A tryptophan near the end of the target chain offers a broad aromatic surface on which two of the binder's helices rest. The target is an antitoxin Xre/MbcA/ParS-like toxin-binding domain-containing protein from Sphingomonadaceae, and the design is a 68-residue minibinder that meets it through helices 1 and 3.

Target sequence: MRQALAIAPGDVAPESPADFEAIRAAREKTARFRDDMAQRASRMFDRTDVTEMLGVTAVAIKKQRQRRQMLGVPYGAEIPYPAAQLVNGEALPNLKRLLEAFGDTHPWEQLMLLTTPVEGFSAHEETPLAILGRRPDQETLRQLVALVASWAV

Starting binder: MRLFRFYFSILAVLIDSFDDERFKRKFERFAEEVKKIGGKSEEEIREEMAAFFLEIMQMMKAYFELAR

The two are predicted to dock like this:
């Protein structure tokens, strides 16, 4: 029988010192993961940053995220946007194809995959975002999309 | 081959970031399954590994829910 690690915030209060510590430890580990991924993304932009950079409204940014044209990751009440997906104030070409291929994969997992170096696309390892940035040919792009889709199983 | 190296890199990230023995056990099990794959296509390997990665996704989702 599995412990209820996925406790809804409104359903349970910790009942013992061990419960408090387990929740705190899990949150600490998740924060560590998020910090590591944010560093891989160069930096995180808030909503104001991306509206200014792209010259669009906050509503337009939300629509782009919902349409999988940009990746935003949940962080408390905020939705920061990884800088590594942007070049010259625009989302990388073909980013939408990768974001769509992720399916129901959690946004932080998507960021992990987009920023983890992969071999076989050049002489040395590159992240998927770096590959997109060099405008790969259609066959390379198809292979990259297939790689990302394999996680979404 | 590229698929496996990428998956090993991902599991290494999870082990390092979460420091959770369950990810380490999954890494070791994945390494054993990779030894059995001689001659299989990338598609066949992907299909056989689906259960491995479903469990990984469930573990990560549990962490994210707890940290909401």

All structures and effects here come from comparing predicted interfaces, and none is measured. Each mutant carries one swap in the template, meaning the best binder so far.

## Phe64Lys

Problem: What happens when Phe64Lys puts a flexible, charged side chain into helix 3?

Solution: The modelled interaction gets much weaker. The binder's Phe64 nestles among target Thr30, Phe33, His106, Trp108 and Glu109, whereas the mutant cannot be placed reliably. The nearby glutamate apparently cannot make up for the lost aromatic packing.

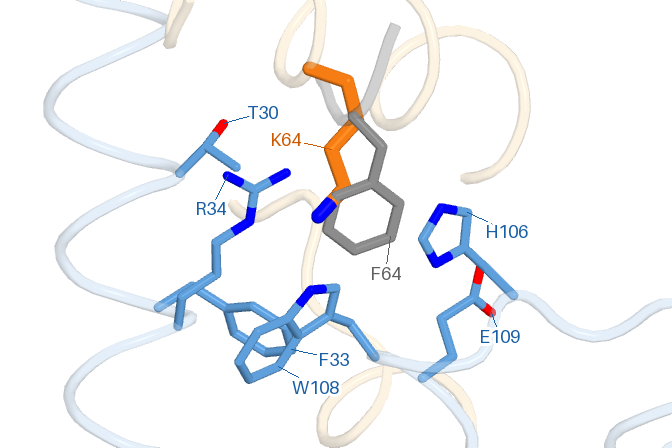
Phe64Lys is overlaid on the template's pose, with the old side chain gray, the new one orange, and target residues including Phe33, His106 and Trp108 blue. Here and below, any dashes link polar atoms that lie close in one sampled model; the discussion ignores those that don't recur across predictions.

## Tyr63Glu

Problem: How does Tyr63Glu, one position earlier in helix 3, compare with the template?

Solution: It ranks far worse. The tyrosine lies against target Ala26 and Lys29. Glutamate could in principle pair with that lysine, but no dependable complex emerges, suggesting that the ring's packing surface matters more.

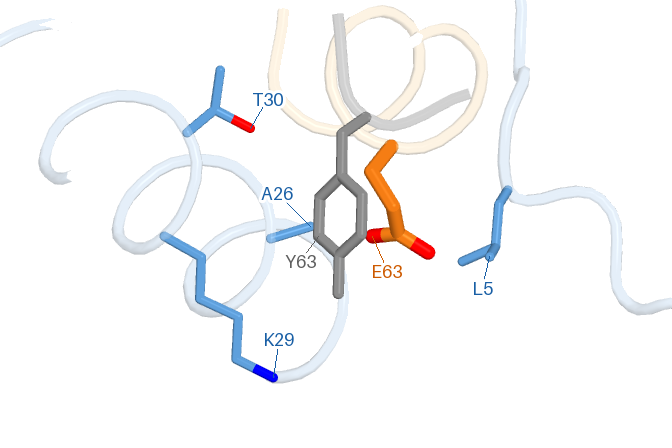
Tyr63Glu is overlaid on the template's pose beside target Ala26, Lys29 and Thr30.

## Phe6Arg

Problem: In helix 1, what does Phe6Arg do?

Solution: The swap is computed to be highly unfavorable. Phenylalanine touches target Leu113, Thr116, Val118 and Leu147, and with arginine the docking becomes uncertain. Burying a charge against this largely nonpolar patch is probably costly.

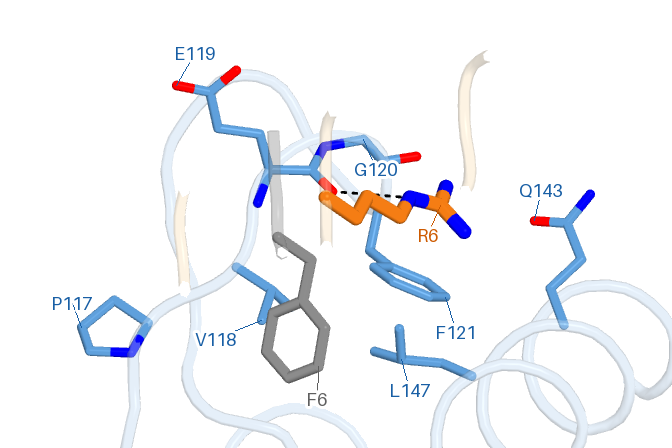
Phe6Arg is shown with target Val118, Glu119, Phe121 and Leu147.

## Phe6Asn

Problem: What about Phe6Asn, which is polar but uncharged?

Solution: This mutant also ranks far worse, with no trustworthy placement. A short amide is unlikely to cover target Leu113 and Leu147 as the ring does, so charge is evidently not the only difficulty at this position.

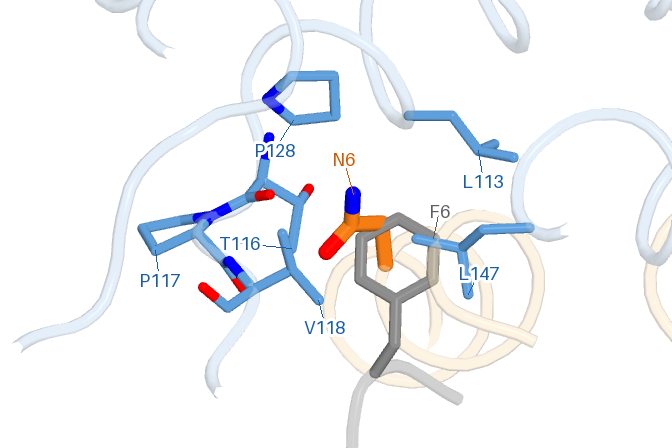
Phe6Asn is overlaid on the template's pose near target Leu113, Val118 and Leu147.

## Ser17Gln

Problem: Ser17Gln lengthens a polar side chain late in helix 1. What follows?

Solution: The modelled interaction weakens sharply. Serine fits against target Phe33 and hydrogen-bonds to target Asp36, while the mutant has no settled arrangement. Glutamine can form hydrogen bonds too, but may be too long for this spacing.

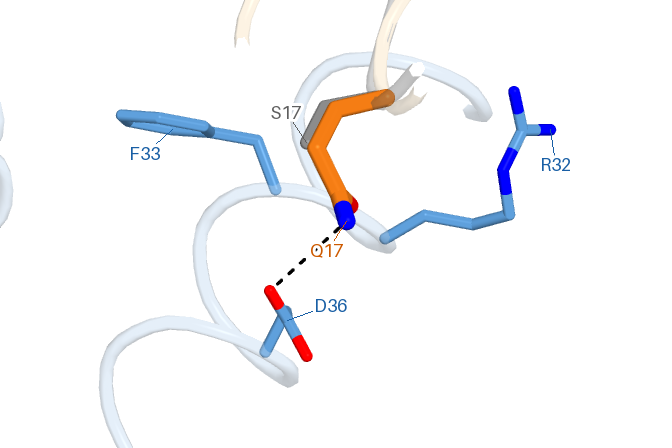
Ser17Gln is shown with target Arg32, Phe33 and Asp36.

## Phe64Glu

Problem: How does a negative charge fare at position 64, through Phe64Glu?

Solution: It ranks far below the template. The ring's contacts with target Phe33, His106 and Trp108 give way to an uncertain complex. Repulsion from target Glu109 might contribute, but both charges fare badly, which points to lost packing.

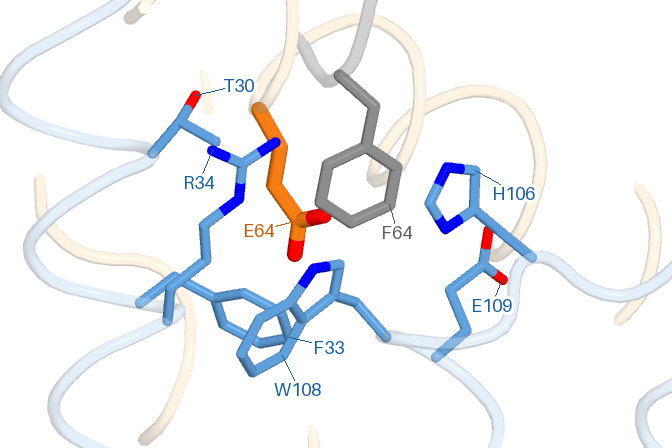
Phe64Glu is overlaid on the template's pose among target Phe33, Trp108 and Glu109.

## Ala51Glu

Problem: What does Ala51Glu change, earlier in helix 3?

Solution: The swap is computed to be about neutral, and the template stays. Neither residue makes a steady target contact, which probably explains the tolerance. Elsewhere, the binder's Tyr63 backbone gains a hydrogen bond to target Thr30, while hydrogen bonds to target Lys29 and the Ser150 backbone disappear, along with packing against target Val153.

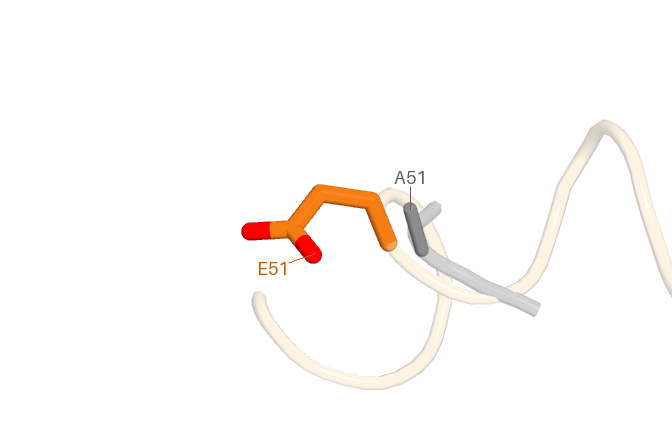
Ala51Glu is shown with no target residue near enough to draw.

## Leu66Glu

Problem: And a glutamate near the end of that helix, Leu66Glu?

Solution: Here the modelled interaction gets far weaker. Leucine rests on target Ala26, and its backbone hydrogen-bonds to target Arg27. The mutant has no reliable docking, perhaps because a carboxylate suits the nonpolar surface at Ala26 poorly.

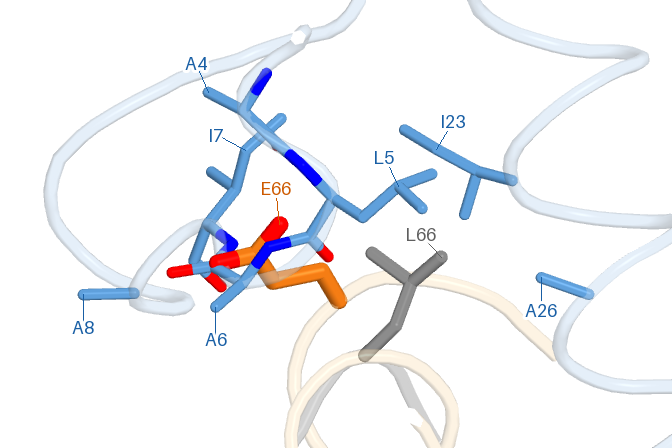
Leu66Glu is overlaid on the template's pose near target Ile23 and Ala26.

## Phe64Tyr

Problem: Phe64Tyr keeps the ring and adds a hydroxyl. How does it rank?

Solution: Far worse, and again the binder's placement is uncertain. The pocket lined by target Thr30, Phe33, His106 and Trp108 may lack room or a suitable partner for the hydroxyl. Aromatic character alone seems insufficient.

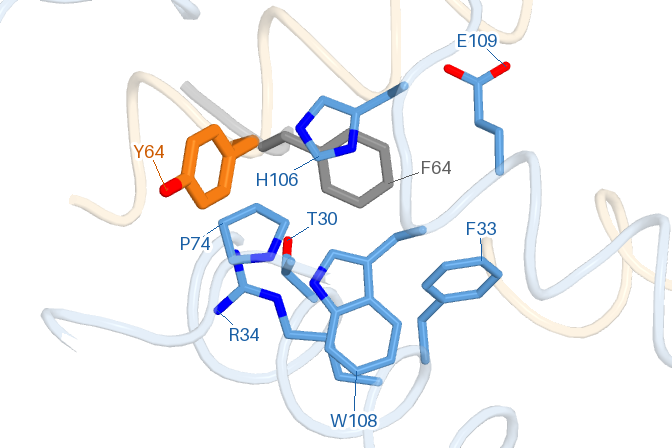
Phe64Tyr is overlaid on the template's pose among target Phe33, Pro74, His106 and Trp108.

## Phe6Met

Problem: What is the effect of Phe6Met, which keeps position 6 hydrophobic?

Solution: It is computed to be strongly unfavorable. No convincing arrangement replaces the ring's packing on target Leu113, Thr116, Val118 and Leu147. Together with arginine and asparagine, methionine suggests that this patch needs phenylalanine's flat bulk as well as its hydrophobicity.

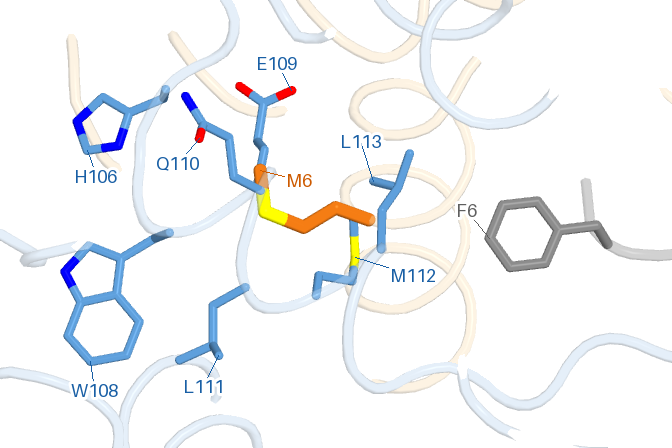
Phe6Met is overlaid on the template's pose with target Trp108, Glu109, Met112 and Leu113.

## Tyr63Asp

Problem: Where does Tyr63Asp, with a shorter acid than glutamate, land?

Solution: It ranks much worse and yields no dependable complex. Like glutamate, aspartate probably cannot replace the ring along target Ala26 and Lys29. These acidic swaps leave open whether another large side chain would serve.

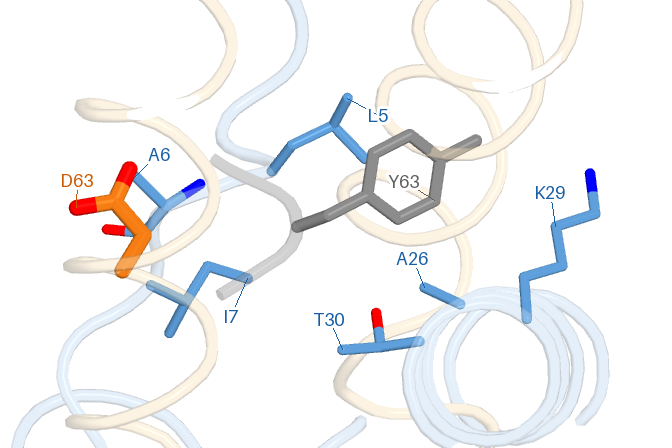
Tyr63Asp is overlaid on the template's pose beside target Ala26, Lys29 and Thr30.

## Met60Ser

Problem: What comes of Met60Ser, which shortens a side chain in helix 3?

Solution: A much weaker modelled interaction results. Methionine reaches target Phe33, Glu109 and Met112, bridging two target helices. Serine is presumably too small to fill that space, and the mutant's position is unresolved.

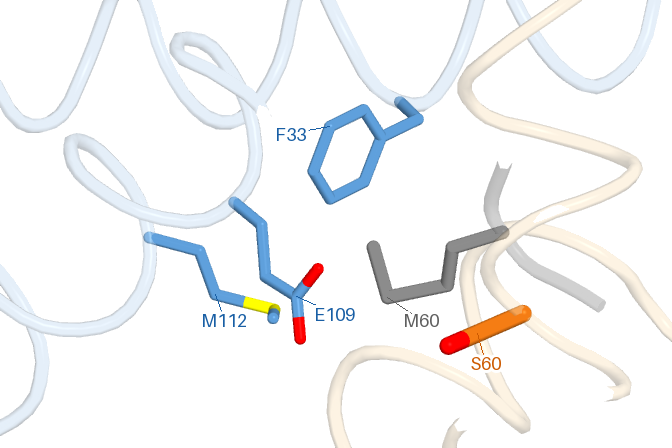
Met60Ser is shown with target Phe33, Glu109 and Met112.

## Lys61His

Problem: How does the neighboring swap, Lys61His, fare?

Solution: It is computed to be very unfavorable. Lysine has no steady target contact, yet the histidine mutant cannot be docked with confidence. The contacts do not explain this result.

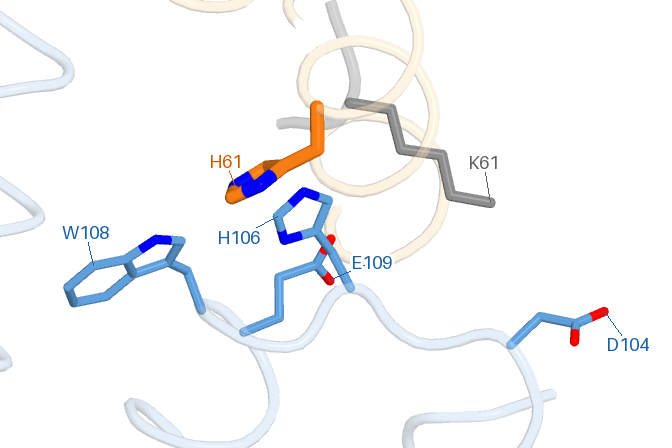
Lys61His is overlaid on the template's pose near target Asp104, His106 and Glu109.

## Arg68Asp

Problem: Arg68Asp reverses the side-chain charge at the binder's C terminus. What follows?

Solution: The modelled interaction gets stronger, and this mutant becomes the template. Arginine only grazes target Arg27, whereas aspartate forms a salt bridge with target Arg34. An acid plausibly suits this arginine-bearing helix better than another positive charge. The binder's Tyr63 also gains a backbone hydrogen bond to target Thr30, while its Leu66 leaves target Ala26.

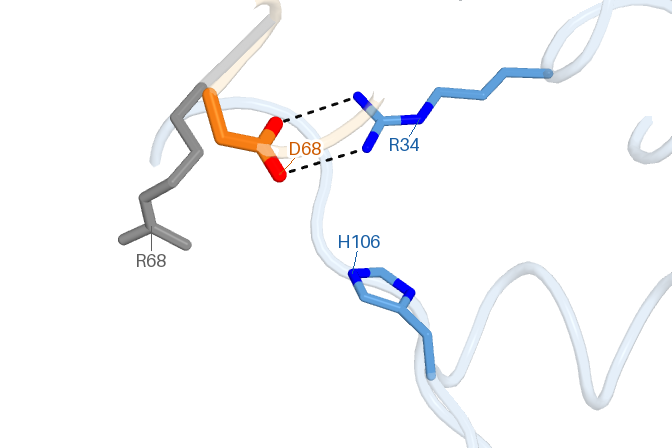
Arg68Asp is shown with target Arg34 and His106.

## Tyr7Leu

Problem: With Asp68 carried forward, what does Tyr7Leu do in helix 1?

Solution: The ranking hardly moves, so tyrosine stays. Leucine gives up the hydrogen bond to target Ser150 but still lies against target Trp151. Among other shifts, the binder's Leu3 meets target Leu147, and its Asp16 approaches the like-charged target Asp36. The lost bond appears dispensable, or is offset elsewhere.

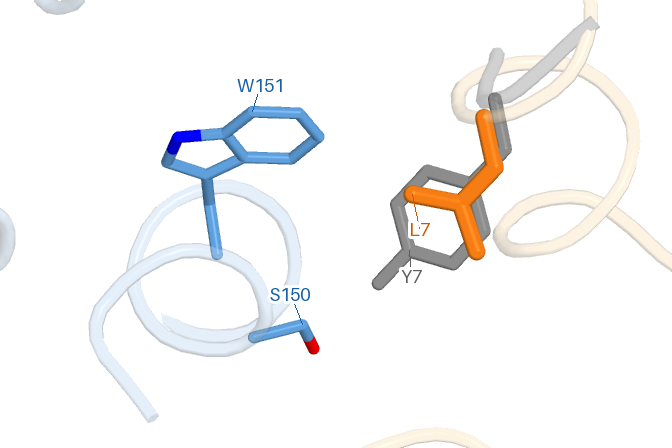
Tyr7Leu is shown with target Ser150 and Trp151.

## Phe18Ile

Problem: Phe18Ile also trades a ring for a branched chain, at the end of helix 1. How does it compare?

Solution: The mutant ranks far worse. Phenylalanine presses against target Lys29 and Phe33, and isoleucine leaves the complex uncertain. Its shorter, beta-branched shape may fail to span those residues.

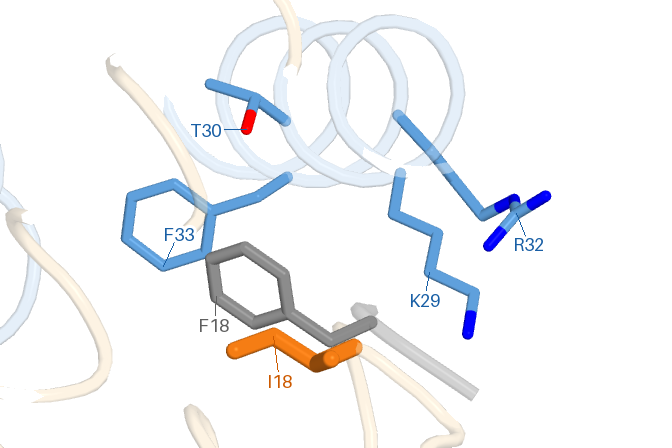
Phe18Ile is overlaid on the template's pose beside target Lys29, Thr30 and Phe33.

## Met57Arg

Problem: What happens when Met57Arg replaces a hydrophobic residue of helix 3 with a charged one?

Solution: The swap is computed to be favorable and joins Asp68 in the template. Methionine simply touches target Trp151. Arginine keeps that contact and adds a salt bridge to target Glu109, plus hydrogen bonds to target Thr105 and the backbone of Trp151 and Ala152. Its long stem seems to do methionine's job while its tip reaches polar partners.

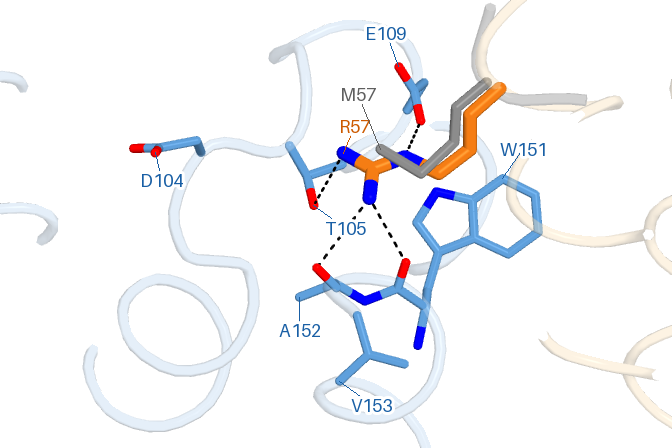
Met57Arg is shown with target Thr105, Glu109, Trp151 and Ala152.

## Leu66Arg

Problem: On this template, what does Leu66Arg bring?

Solution: The modelled interaction is essentially unchanged, and leucine stays. Both residues hydrogen-bond to target Arg27 through their own backbone, which needs no particular side chain. Arginine's longer stem or opposite charge may explain the contrast with glutamate, although that swap uses an earlier template in which leucine still touches target Ala26.

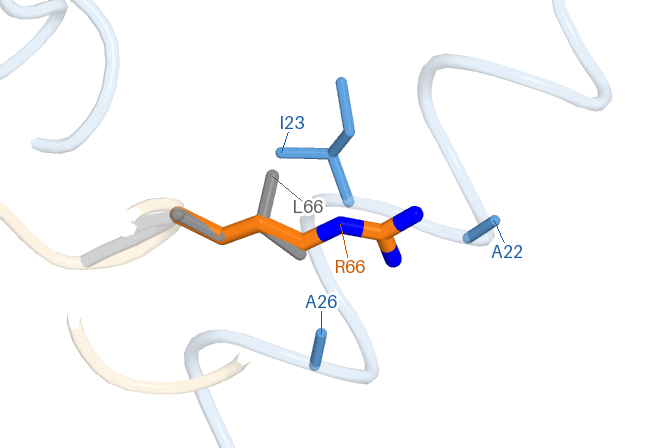
Leu66Arg is shown with target Ala22, Ile23 and Ala26.

## Phe64Lys with Arg57 and Asp68

Problem: How does Phe64Lys fare now that the binder carries Arg57 and Asp68?

Solution: It again ranks far worse. This time the mutant can be placed, but lysine touches only target His106, losing Thr30, Phe33 and Trp108. The binder's Met60 also parts from target Met112. The added salt bridges apparently cannot substitute for filling the aromatic pocket.

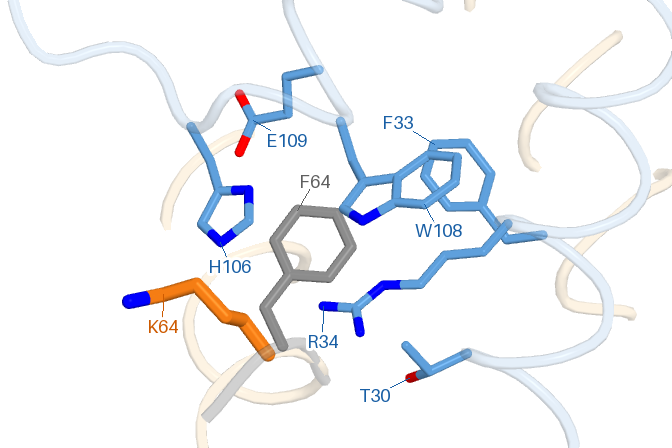
Phe64Lys is shown among target Thr30, Phe33, His106 and Trp108.

## What this target wants

The best design combines Met57Arg and Arg68Asp. It ranks far better than the start, and its interface is predicted with confidence.

Final binder: MRLFRFYFSILAVLIDSFDDERFKRKFERFAEEVKKIGGKSEEEIREEMAAFFLEIRQMMKAYFELAD

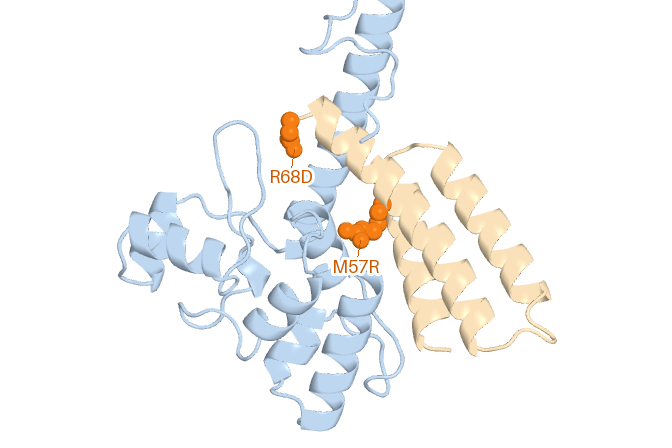
The final complex shows the target pale blue and the binder pale orange, with the binder's Arg57 and Asp68 as orange spheres.

The predictions favor closely fitted nonpolar anchors on the binder: Phe6 on target Leu113, Val118 and Leu147, Phe64 among target Phe33, His106 and Trp108, and Phe18 against target Lys29 and Phe33. They also favor keeping Met60 over target Met112, Tyr63 along target Ala26 and Lys29, and the small, polar Ser17 beside target Asp36.

Charge is favored where it finds a partner without sacrificing the anchors: an acid at binder position 68 for target Arg34, and arginine at 57 to lie on target Trp151 while reaching Glu109. The binder tolerates leucine at 7, glutamate at 51 and arginine at 66, without gain.

The predictions argue against acids at binder positions 63 and 66, serine at 60, glutamine at 17 and, for unclear reasons, histidine at 61. At the phenylalanine anchors, even the conservative swaps tried rank far worse, so shape appears to matter alongside hydrophobicity.